Q: The target is a bacterial cupin type-2 domain-containing protein: MSSFRARWDDLPEREVLTNNFRTAMTGKETGVNRIRWIHPTVVPTHSHPDCEQTVIVTKGRIIFTVEDDEFTLEPGEIAILPRNVPHGGRSIEGEAEFIEIFAPTRIENLLGFVGSSSMPDPDEGTGA

The starting binder is a nanobody, numbered sequentially along its chain: EVQLVESGGGLVQAGGSLRLSCVASGITLKNNLMAWYRQPPGNERDWVATIFKDETYYADSVKGRFTVSRDNAKNTLYLQMNSLEPEDTATYYCWDDVLQIWGQGTLVTVSS

A model of the two together, with the target as the first chain:
């Protein structure tokens, strides 16, 4: 994990719910997940009081639920969920893939103990 | 709506013990990666302990004194805290990796 980059396929993937697979890469300020859903997948309604969540679909289609609304997200579409907004989702068909971004991240410490990944801390205070 | 609710905090003298509970509703904890964090007054939230399937992991500061466990029949995560020190004073939070959610916290105060 050097040179400020990694490949999703070189990182550990875990089945976190039935048919719901996560690969995680955590920076100091944000956490990023690649999520794969195989139909059927259901993620029950929940919320995050401590972070904002962004979802970017890259393959297939998913149904995303936010508060009382339900909508389909397709590749290239994005949803941004402020703190405390209830949300969930479910698969439609086949396989879907999306990126999740959390800010700020608390996952770095936890995922590092059970085979998660984090980017190296390159240069502190010396400039980009 | 999925929720995690911590309980069991309170005031305890140094050297004492407490057991914290975290009850989940709307999700089954069975094999989930779950963790305890704590936030001392005026400080950032620190990792305490993790359980994943049969495996447990601990921060160095609590190793040997704290034990994380779960009871799948009660859908509950536990933190047994022994040999408590004033430095263990904090709000303790339960965390679930599956949905990446926190509980509301339970306060533990350890008096000298």
């Amino acid at each position: 994990m050097s040179s400020f980059r990694a490949r999703w396929d070189d990182l550990p993937e875990r089945e976190v719910l039935t048919n719901n697979f996560r690969t995680a890469m955590t920076g100091k300020e944000t956490g990023v997940n690649r999520i794969r859903w195989i139909h059927p997948t259901v993620v029950p309604t929940h919320s995050h009081p401590d972070c904002e969540q962004t979802v970017i679909v890259t393959k297939g289609r998913i149904i995303f639920t936010v508060e009382d609304d339900e909508f389909t997200l397709e590749p290239g579409e994005i949803a941004i969920l402020p703190r405390n907004v209830p949300h969930g989702g479910r698969s439609i068909e086949g396989e879907a893939e999306f990126i999740e971004i959390f800010a700020p991240t608390r996952i770095e410490n936890l995922l590092g103990f059970v085979g998660s990944s984090s980017m190296p801390d390159p240069d502190e205070g010396t400039g980009a | 709506e999925v929720q995690l609710v911590e309980s069991g905090g309170g005031l305890v003298q140094a050297g004492g013990s407490l057991r914290l509970s975290c009850v989940a509703s709307g999700i089954t904890l069975k094999n989930n990666l779950m963790a305890w964090y704590r936030q001392p007054p005026g400080n950032e939230r620190d990792w305490v302990a993790t359980i994943f399937k049969d495996e447990t992991y601990y921060a160095d500061s609590v190793k040997g004194r704290f034990t994380v466990s779960r009871d799948n029949a009660k859908n509950t995560l536990y933190l047994q805290m022994n040999s408590l020190e004033p430095e263990d004073t904090a709000t303790y939070y339960c965390w679930d990796d599956v949905l990446q959610i926190w509980g509301q916290g339970t306060l533990v105060t350890v008096s000298s």

A: Every structure and binding outcome discussed here is computed rather than measured.

Q: With the starting nanobody as the reference, what does V98Y in CDR3 do?

A: It is predicted to impair binding. The valine rests against target V16 and L17, and its backbone hydrogen-bonds to target R22. The mutant cannot be placed reliably, perhaps because tyrosine is too bulky for that spot.

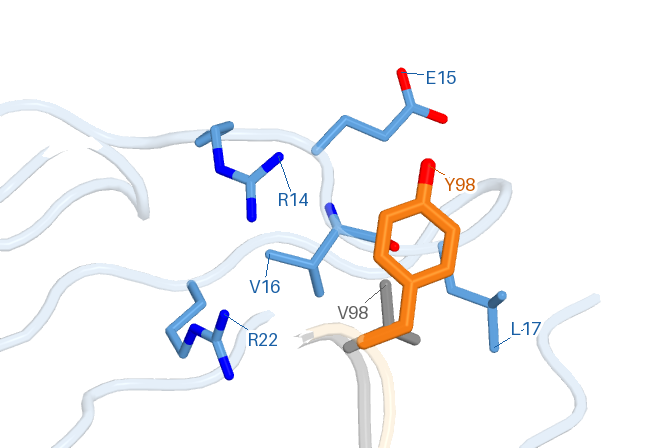
V98Y near target V16, L17 and R22, with the old side chain gray, the new one orange and target residues blue. Each close-up shows one of several predicted models, with close polar atoms joined by dashes; the text follows the consensus of the predictions, so the two can differ.

Q: What about L33D/K53N, in CDR1 and CDR2?

A: This mutant comes out ahead in the prediction and becomes the reference. Position 33 trades a hydrophobic contact with target V114 for salt bridges to target R14 and R22. N53 hydrogen-bonds to R14, where the lysine had no stable partner. The nanobody shifts, bringing its I27 onto target L17 and P44, while its D97 lets go of R14. Adding an acid and removing a base plausibly suits the two arginines, though neither mutation is isolated.

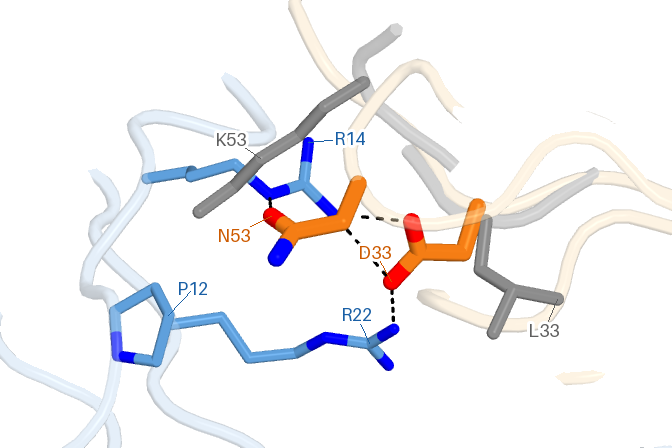
L33D/K53N near target R14 and R22, with the old binder overlaid on the new pose.

Q: How does Q100E in CDR3 fare?

A: It is predicted to be severely damaging. The glutamine lies against target H48, C51 and F102, whereas the mutant finds no dependable binding mode. Glutamate has nearly the same shape, so the likely problem is charge in a partly buried site.

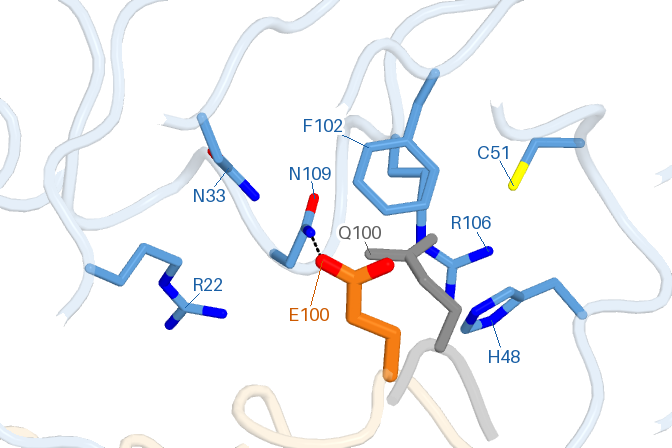
Q100E with target H48, C51, F102 and surrounding residues.

Q: And T28D/L29F/N31L/F52Y, across CDR1 and CDR2?

A: The set is predicted to improve binding and is carried forward. D28 grazes target V16, L17 and T18, and Y52 comes within reach of target R14 and R22. Position 29 stays out of steady contact, and L31 gives up the asparagine's hydrogen bonds to target R14 and E15. These contacts do not explain the gain.

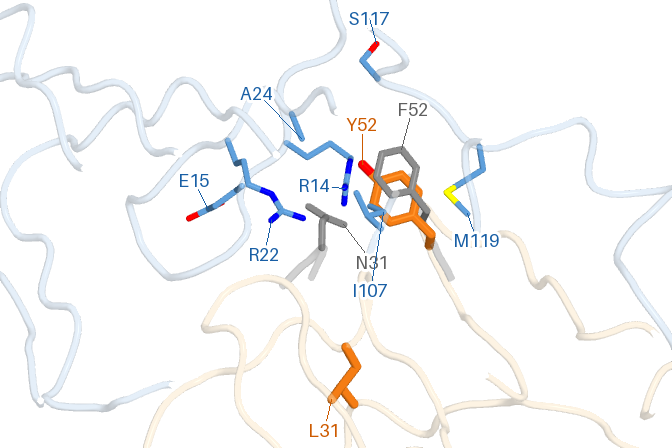
F52Y and N31L near target R14, E15 and R22.

Q: What happens with W95H/D97M/L99F/Q100S in CDR3?

A: It falls far behind in the prediction. In a shifted pose, H95 and M97 reach target E108, and F99 spreads over target L17, V43, P44 and H46. However, the tryptophan's contact with target R106 and the aspartate's salt bridge to target R22 disappear, and S100 only brushes target H48 and F102. The new contacts apparently cannot replace the old.

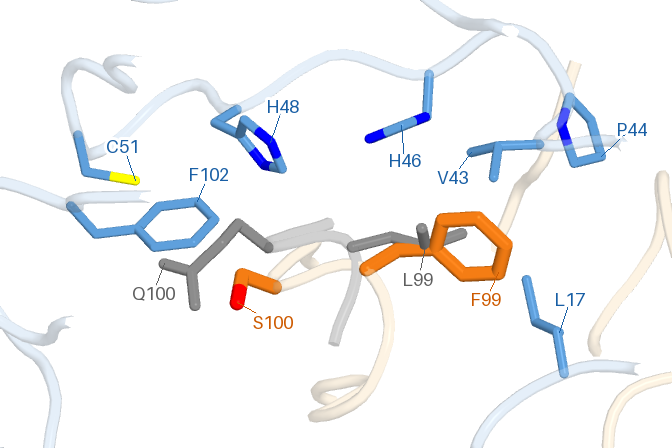
L99F and Q100S among target L17, P44, H46, H48 and F102.

Q: What does D97K do by itself?

A: Predicted binding suffers badly. The aspartate pairs with target R22, and with lysine no convincing complex emerges. Reversing the charge probably turns attraction into repulsion.

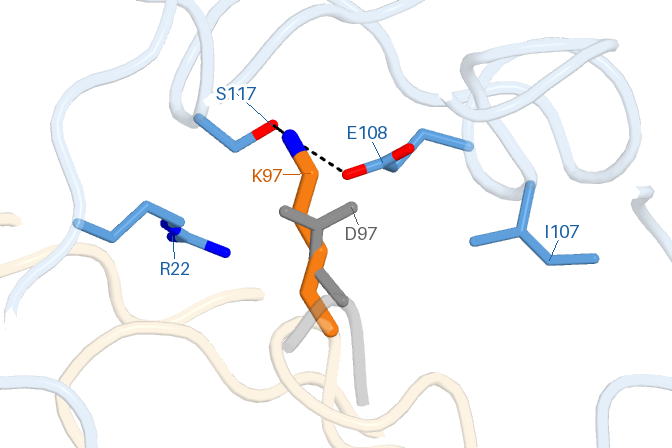
D97K near target R22, I107 and E108.

Q: What is the effect of Y52W in CDR2?

A: It is predicted to be tolerated, with essentially no change, so tyrosine stays. The tyrosine only skims target R14 and R22, while the larger ring lies against target R14, A24, I107, L111 and M119. There seems to be room here, but filling it brings no computed benefit.

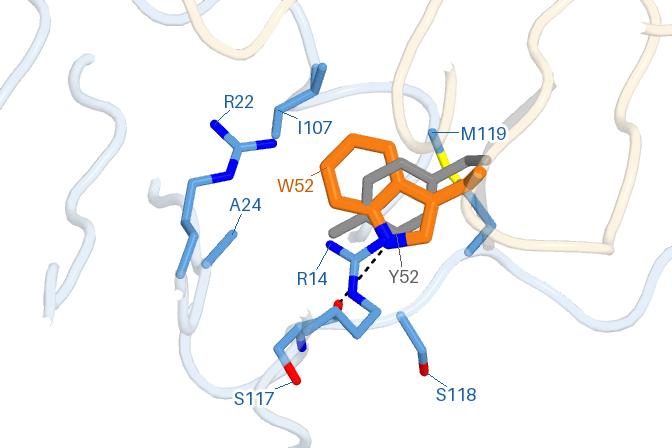
Y52W among target R14, A24, I107 and M119.

Q: And E55K, in the same loop?

A: This mutation is predicted to be advantageous and joins the reference. The glutamate has no lasting contact, whereas the lysine leans on target P122, and binder T56 gains a backbone hydrogen bond with target D123. The target's tail carries the acids D121, D123 and E124, so replacing a negative charge with a positive one probably lets it settle against CDR2.

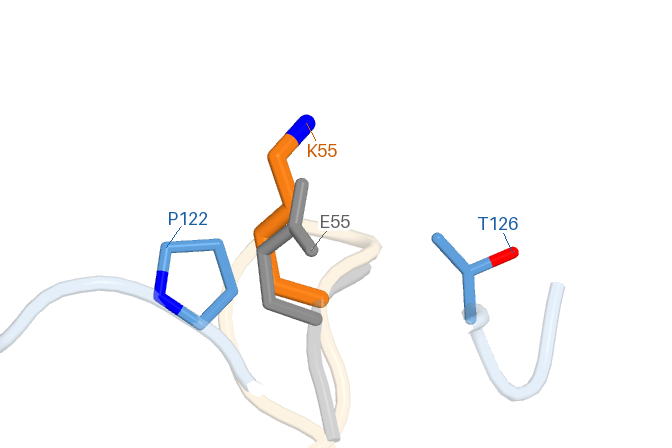
E55K beside target P122 and T126.

Q: How does F29I/D33L/Y52L/Y57F compare?

A: The prediction puts it far behind, with no trustworthy placement. In the reference, binder F29 grazes target L17, D33 bridges target R14 and R22, Y52 now sits on target I107 and M119, and Y57 covers target P120 to P122. Losing the salt bridges is a likely cause, but the four mutations cannot be separated.

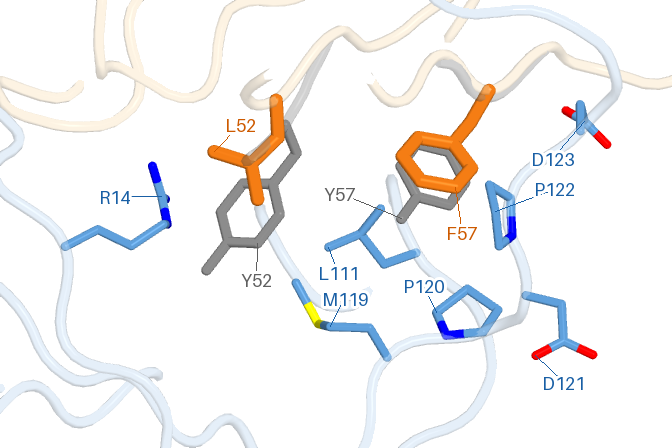
Y57F and Y52L near target M119 to D123, with the mutant overlaid on the reference pose.

Q: What about D33L/N53K, which restores two starting residues?

A: It is predicted to impair binding greatly. L33 loses both salt bridges, and K53 leaves target R14 to pair with target D123. The nanobody moves, and although its D97 regains R14, its I27 comes away from target L17 and P44. This supports the value of D33 and N53 as a pair.

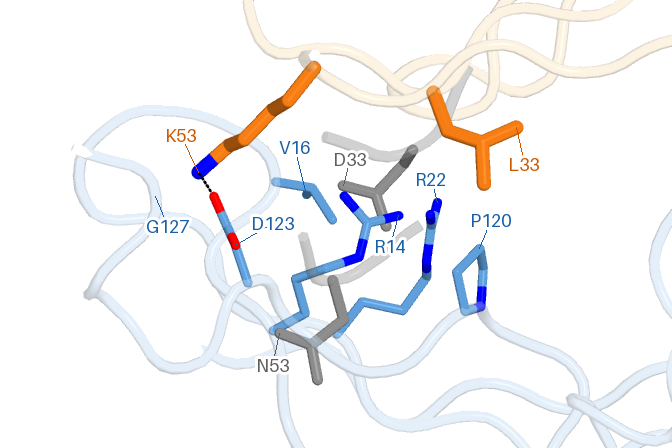
D33L/N53K with target R14, R22 and D123.

Q: What comes of N53W/W95D, in CDR2 and CDR3?

A: The pair is predicted to be highly damaging, and the binder's position becomes uncertain. The asparagine lies against target R14 and the tryptophan against target R106. Crowding at R14 or losing the broad ring at R106 could be responsible.

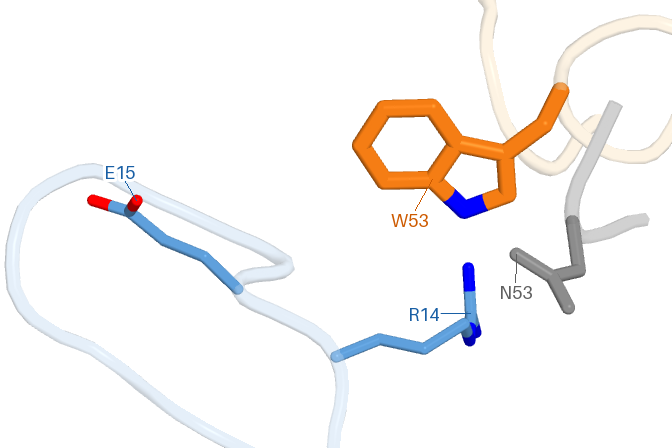
N53W beside target R14 and E15.

Q: And F29Y/L99R, in CDR1 and CDR3?

A: This mutant trails by a wide margin in the prediction and has no well-defined pose. The phenylalanine hardly meets target L17, while the leucine rests on target H46. A long, charged arginine in the leucine's place is the likelier culprit, though that is an inference.

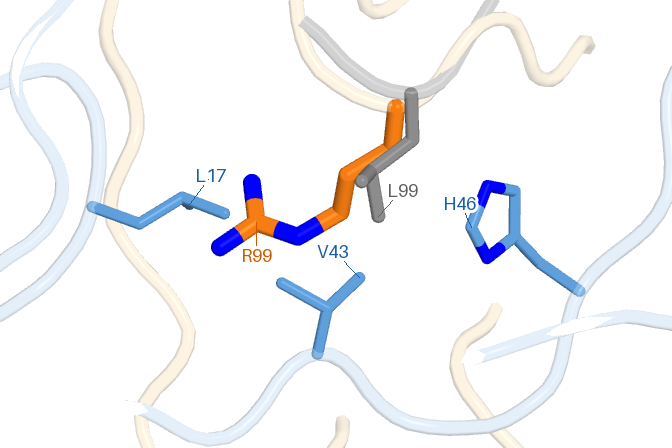
L99R near target L17, V43 and H46, with the mutant overlaid on the reference pose.

Q: How about F29G/D33V, both in CDR1?

A: A large loss of binding is predicted, and no reliable complex forms. Valine cannot replace the aspartate's salt bridges to target R14 and R22. Glycine also removes the light touch on target L17 and may loosen the loop.

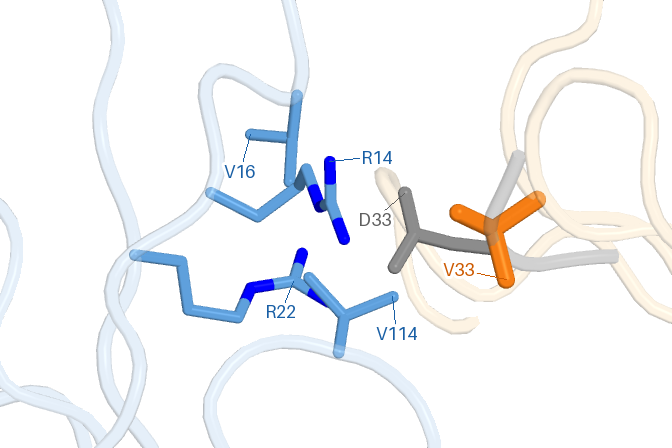
D33V near target R14, V16 and R22.

Q: What does I101S in CDR3 do?

A: It comes out far behind in the prediction. The isoleucine lies on target H46, and serine loses that contact. Binder L99 gains a backbone hydrogen bond to target H48, but binder K30 leaves target V16 and L17. The histidine ring seems to need a sizeable nonpolar neighbor.

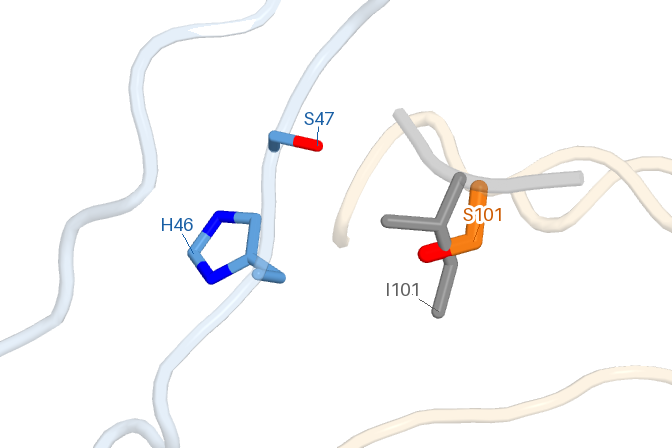
I101S beside target H46 and S47.

Q: What about D28N/K30Q/D33S/D54G, across CDR1 and CDR2?

A: Together they are predicted to impair binding severely. N28 loses the aspartate's hydrogen bond to target T18, Q30 keeps only a trace of the lysine's contact with target V16 and L17, and S33 abandons both arginines. G54 gives up a faint touch on target T126. The pose shifts, and binder K55 leaves target P122. No single mutation can be blamed, though the acid at 33 is again missing.

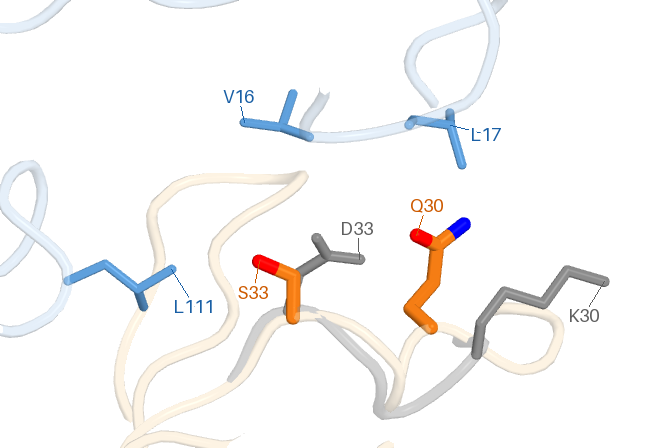
D33S and K30Q near target V16, L17 and L111, with the old binder overlaid on the new pose.

Q: And D33L/Y52D/N53K/V98A, spanning all three loops?

A: It comes out behind in the prediction. In a shifted pose, L33 rests on target R14 and F113, K53 has no steady partner, and A98 keeps the valine's contacts with target V16 and L17. D52 trades target I107 and M119 for a salt bridge to R14. The setback is smaller than with D33L/N53K alone, possibly because this acid partly stands in for D33, although V98A could also contribute.

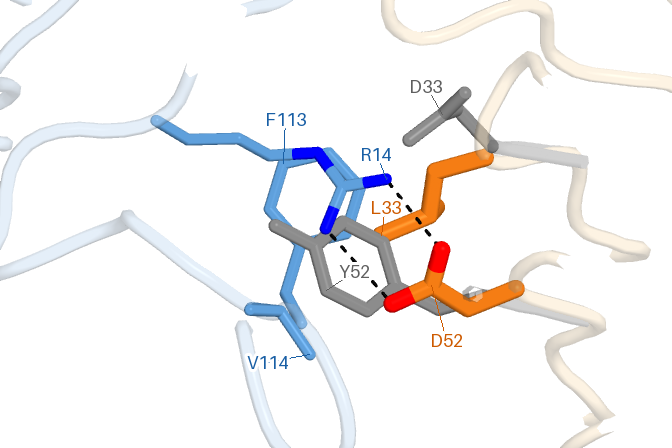
Y52D and D33L near target R14 and F113, with the old binder overlaid on the new pose.

Q: What follows from T56Q/Y58K in CDR2?

A: The pair is predicted to be neutral and is not adopted. Q56 keeps the backbone hydrogen bond with target D123 but loses the threonine's contacts with target G125 and T126. K58 still touches D123, without the backbone hydrogen bond that position made before. The tail appears forgiving about these side chains.

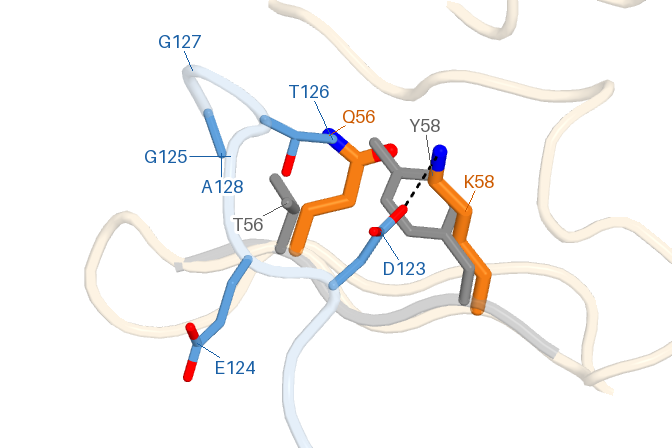
T56Q/Y58K along target D123 to A128.

Q: How does Q100E fare in the present reference?

A: It is again predicted to be very damaging. This time the glutamate is placed against target C51 and F102, but the glutamine's contact with target H48 is gone. Two different backgrounds thus suggest that this site disfavors a negative charge.

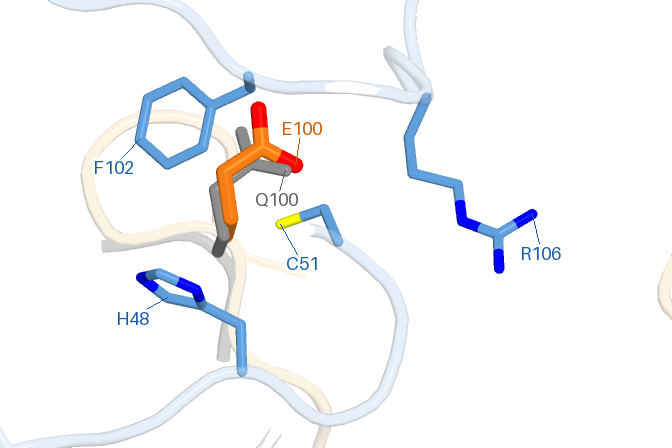
Q100E among target H48, C51, F102 and R106.

Q: And I101K, next door?

A: The prediction leaves it far behind. The isoleucine's contact with target H46 gives way to an unresolved binding mode. Since serine also fares badly, length alone seems insufficient, and nonpolar character probably matters.

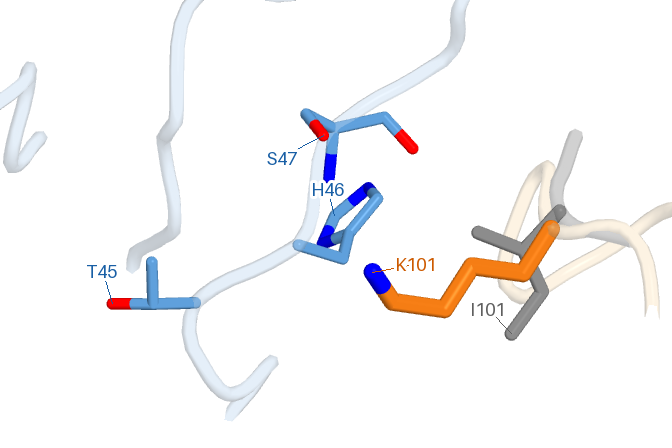
I101K near target T45, H46 and S47, with the mutant overlaid on the reference pose.

Q: Which design is best overall?

A: It is the reference carrying T28D/L29F/N31L/L33D/F52Y/K53N/E55K. It comes out far ahead of the start in the prediction, with moderate confidence in its interface.

Its sequence is: EVQLVESGGGLVQAGGSLRLSCVASGIDFKLNDMAWYRQPPGNERDWVATIYNDKTYYADSVKGRFTVSRDNAKNTLYLQMNSLEPEDTATYYCWDDVLQIWGQGTLVTVSS

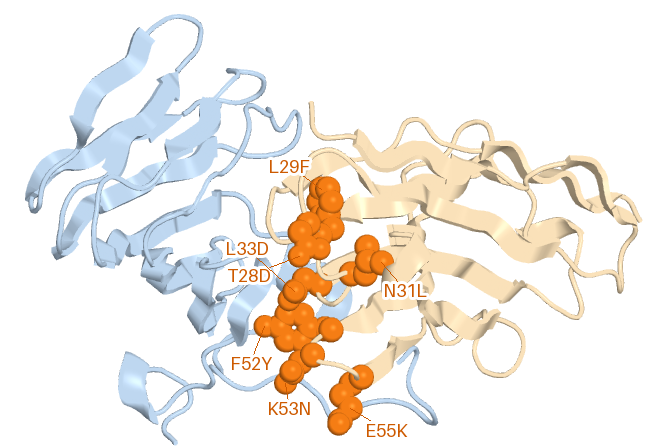
The final complex, with the target pale blue, the binder pale orange and side chains that differ from the start as orange spheres.

Q: What does this target want from a binder?

A: The predictions favor acids facing target R14 and R22, supplied by binder D33 and D97, with neutral N53 alongside. Every mutant that removes either acid falls behind, although only position 97 is changed alone.

In CDR3, they favor a compact side chain at 98 against target V16 and L17, neutral glutamine at 100 against target H48, C51 and F102, and nonpolar isoleucine at 101 against target H46. Binder L99 on H46 and W95 on target R106 look worth keeping, though that evidence comes from combined mutations.

In CDR2, they favor lysine over glutamate at 55, beside the target's acidic tail. Position 52 accepts tyrosine or tryptophan, and 56 and 58 allow some variation. The changes they disfavor are tyrosine at 98, a positive charge at 97, a negative charge at 100, a polar or charged residue at 101, and loss of the acid at 33.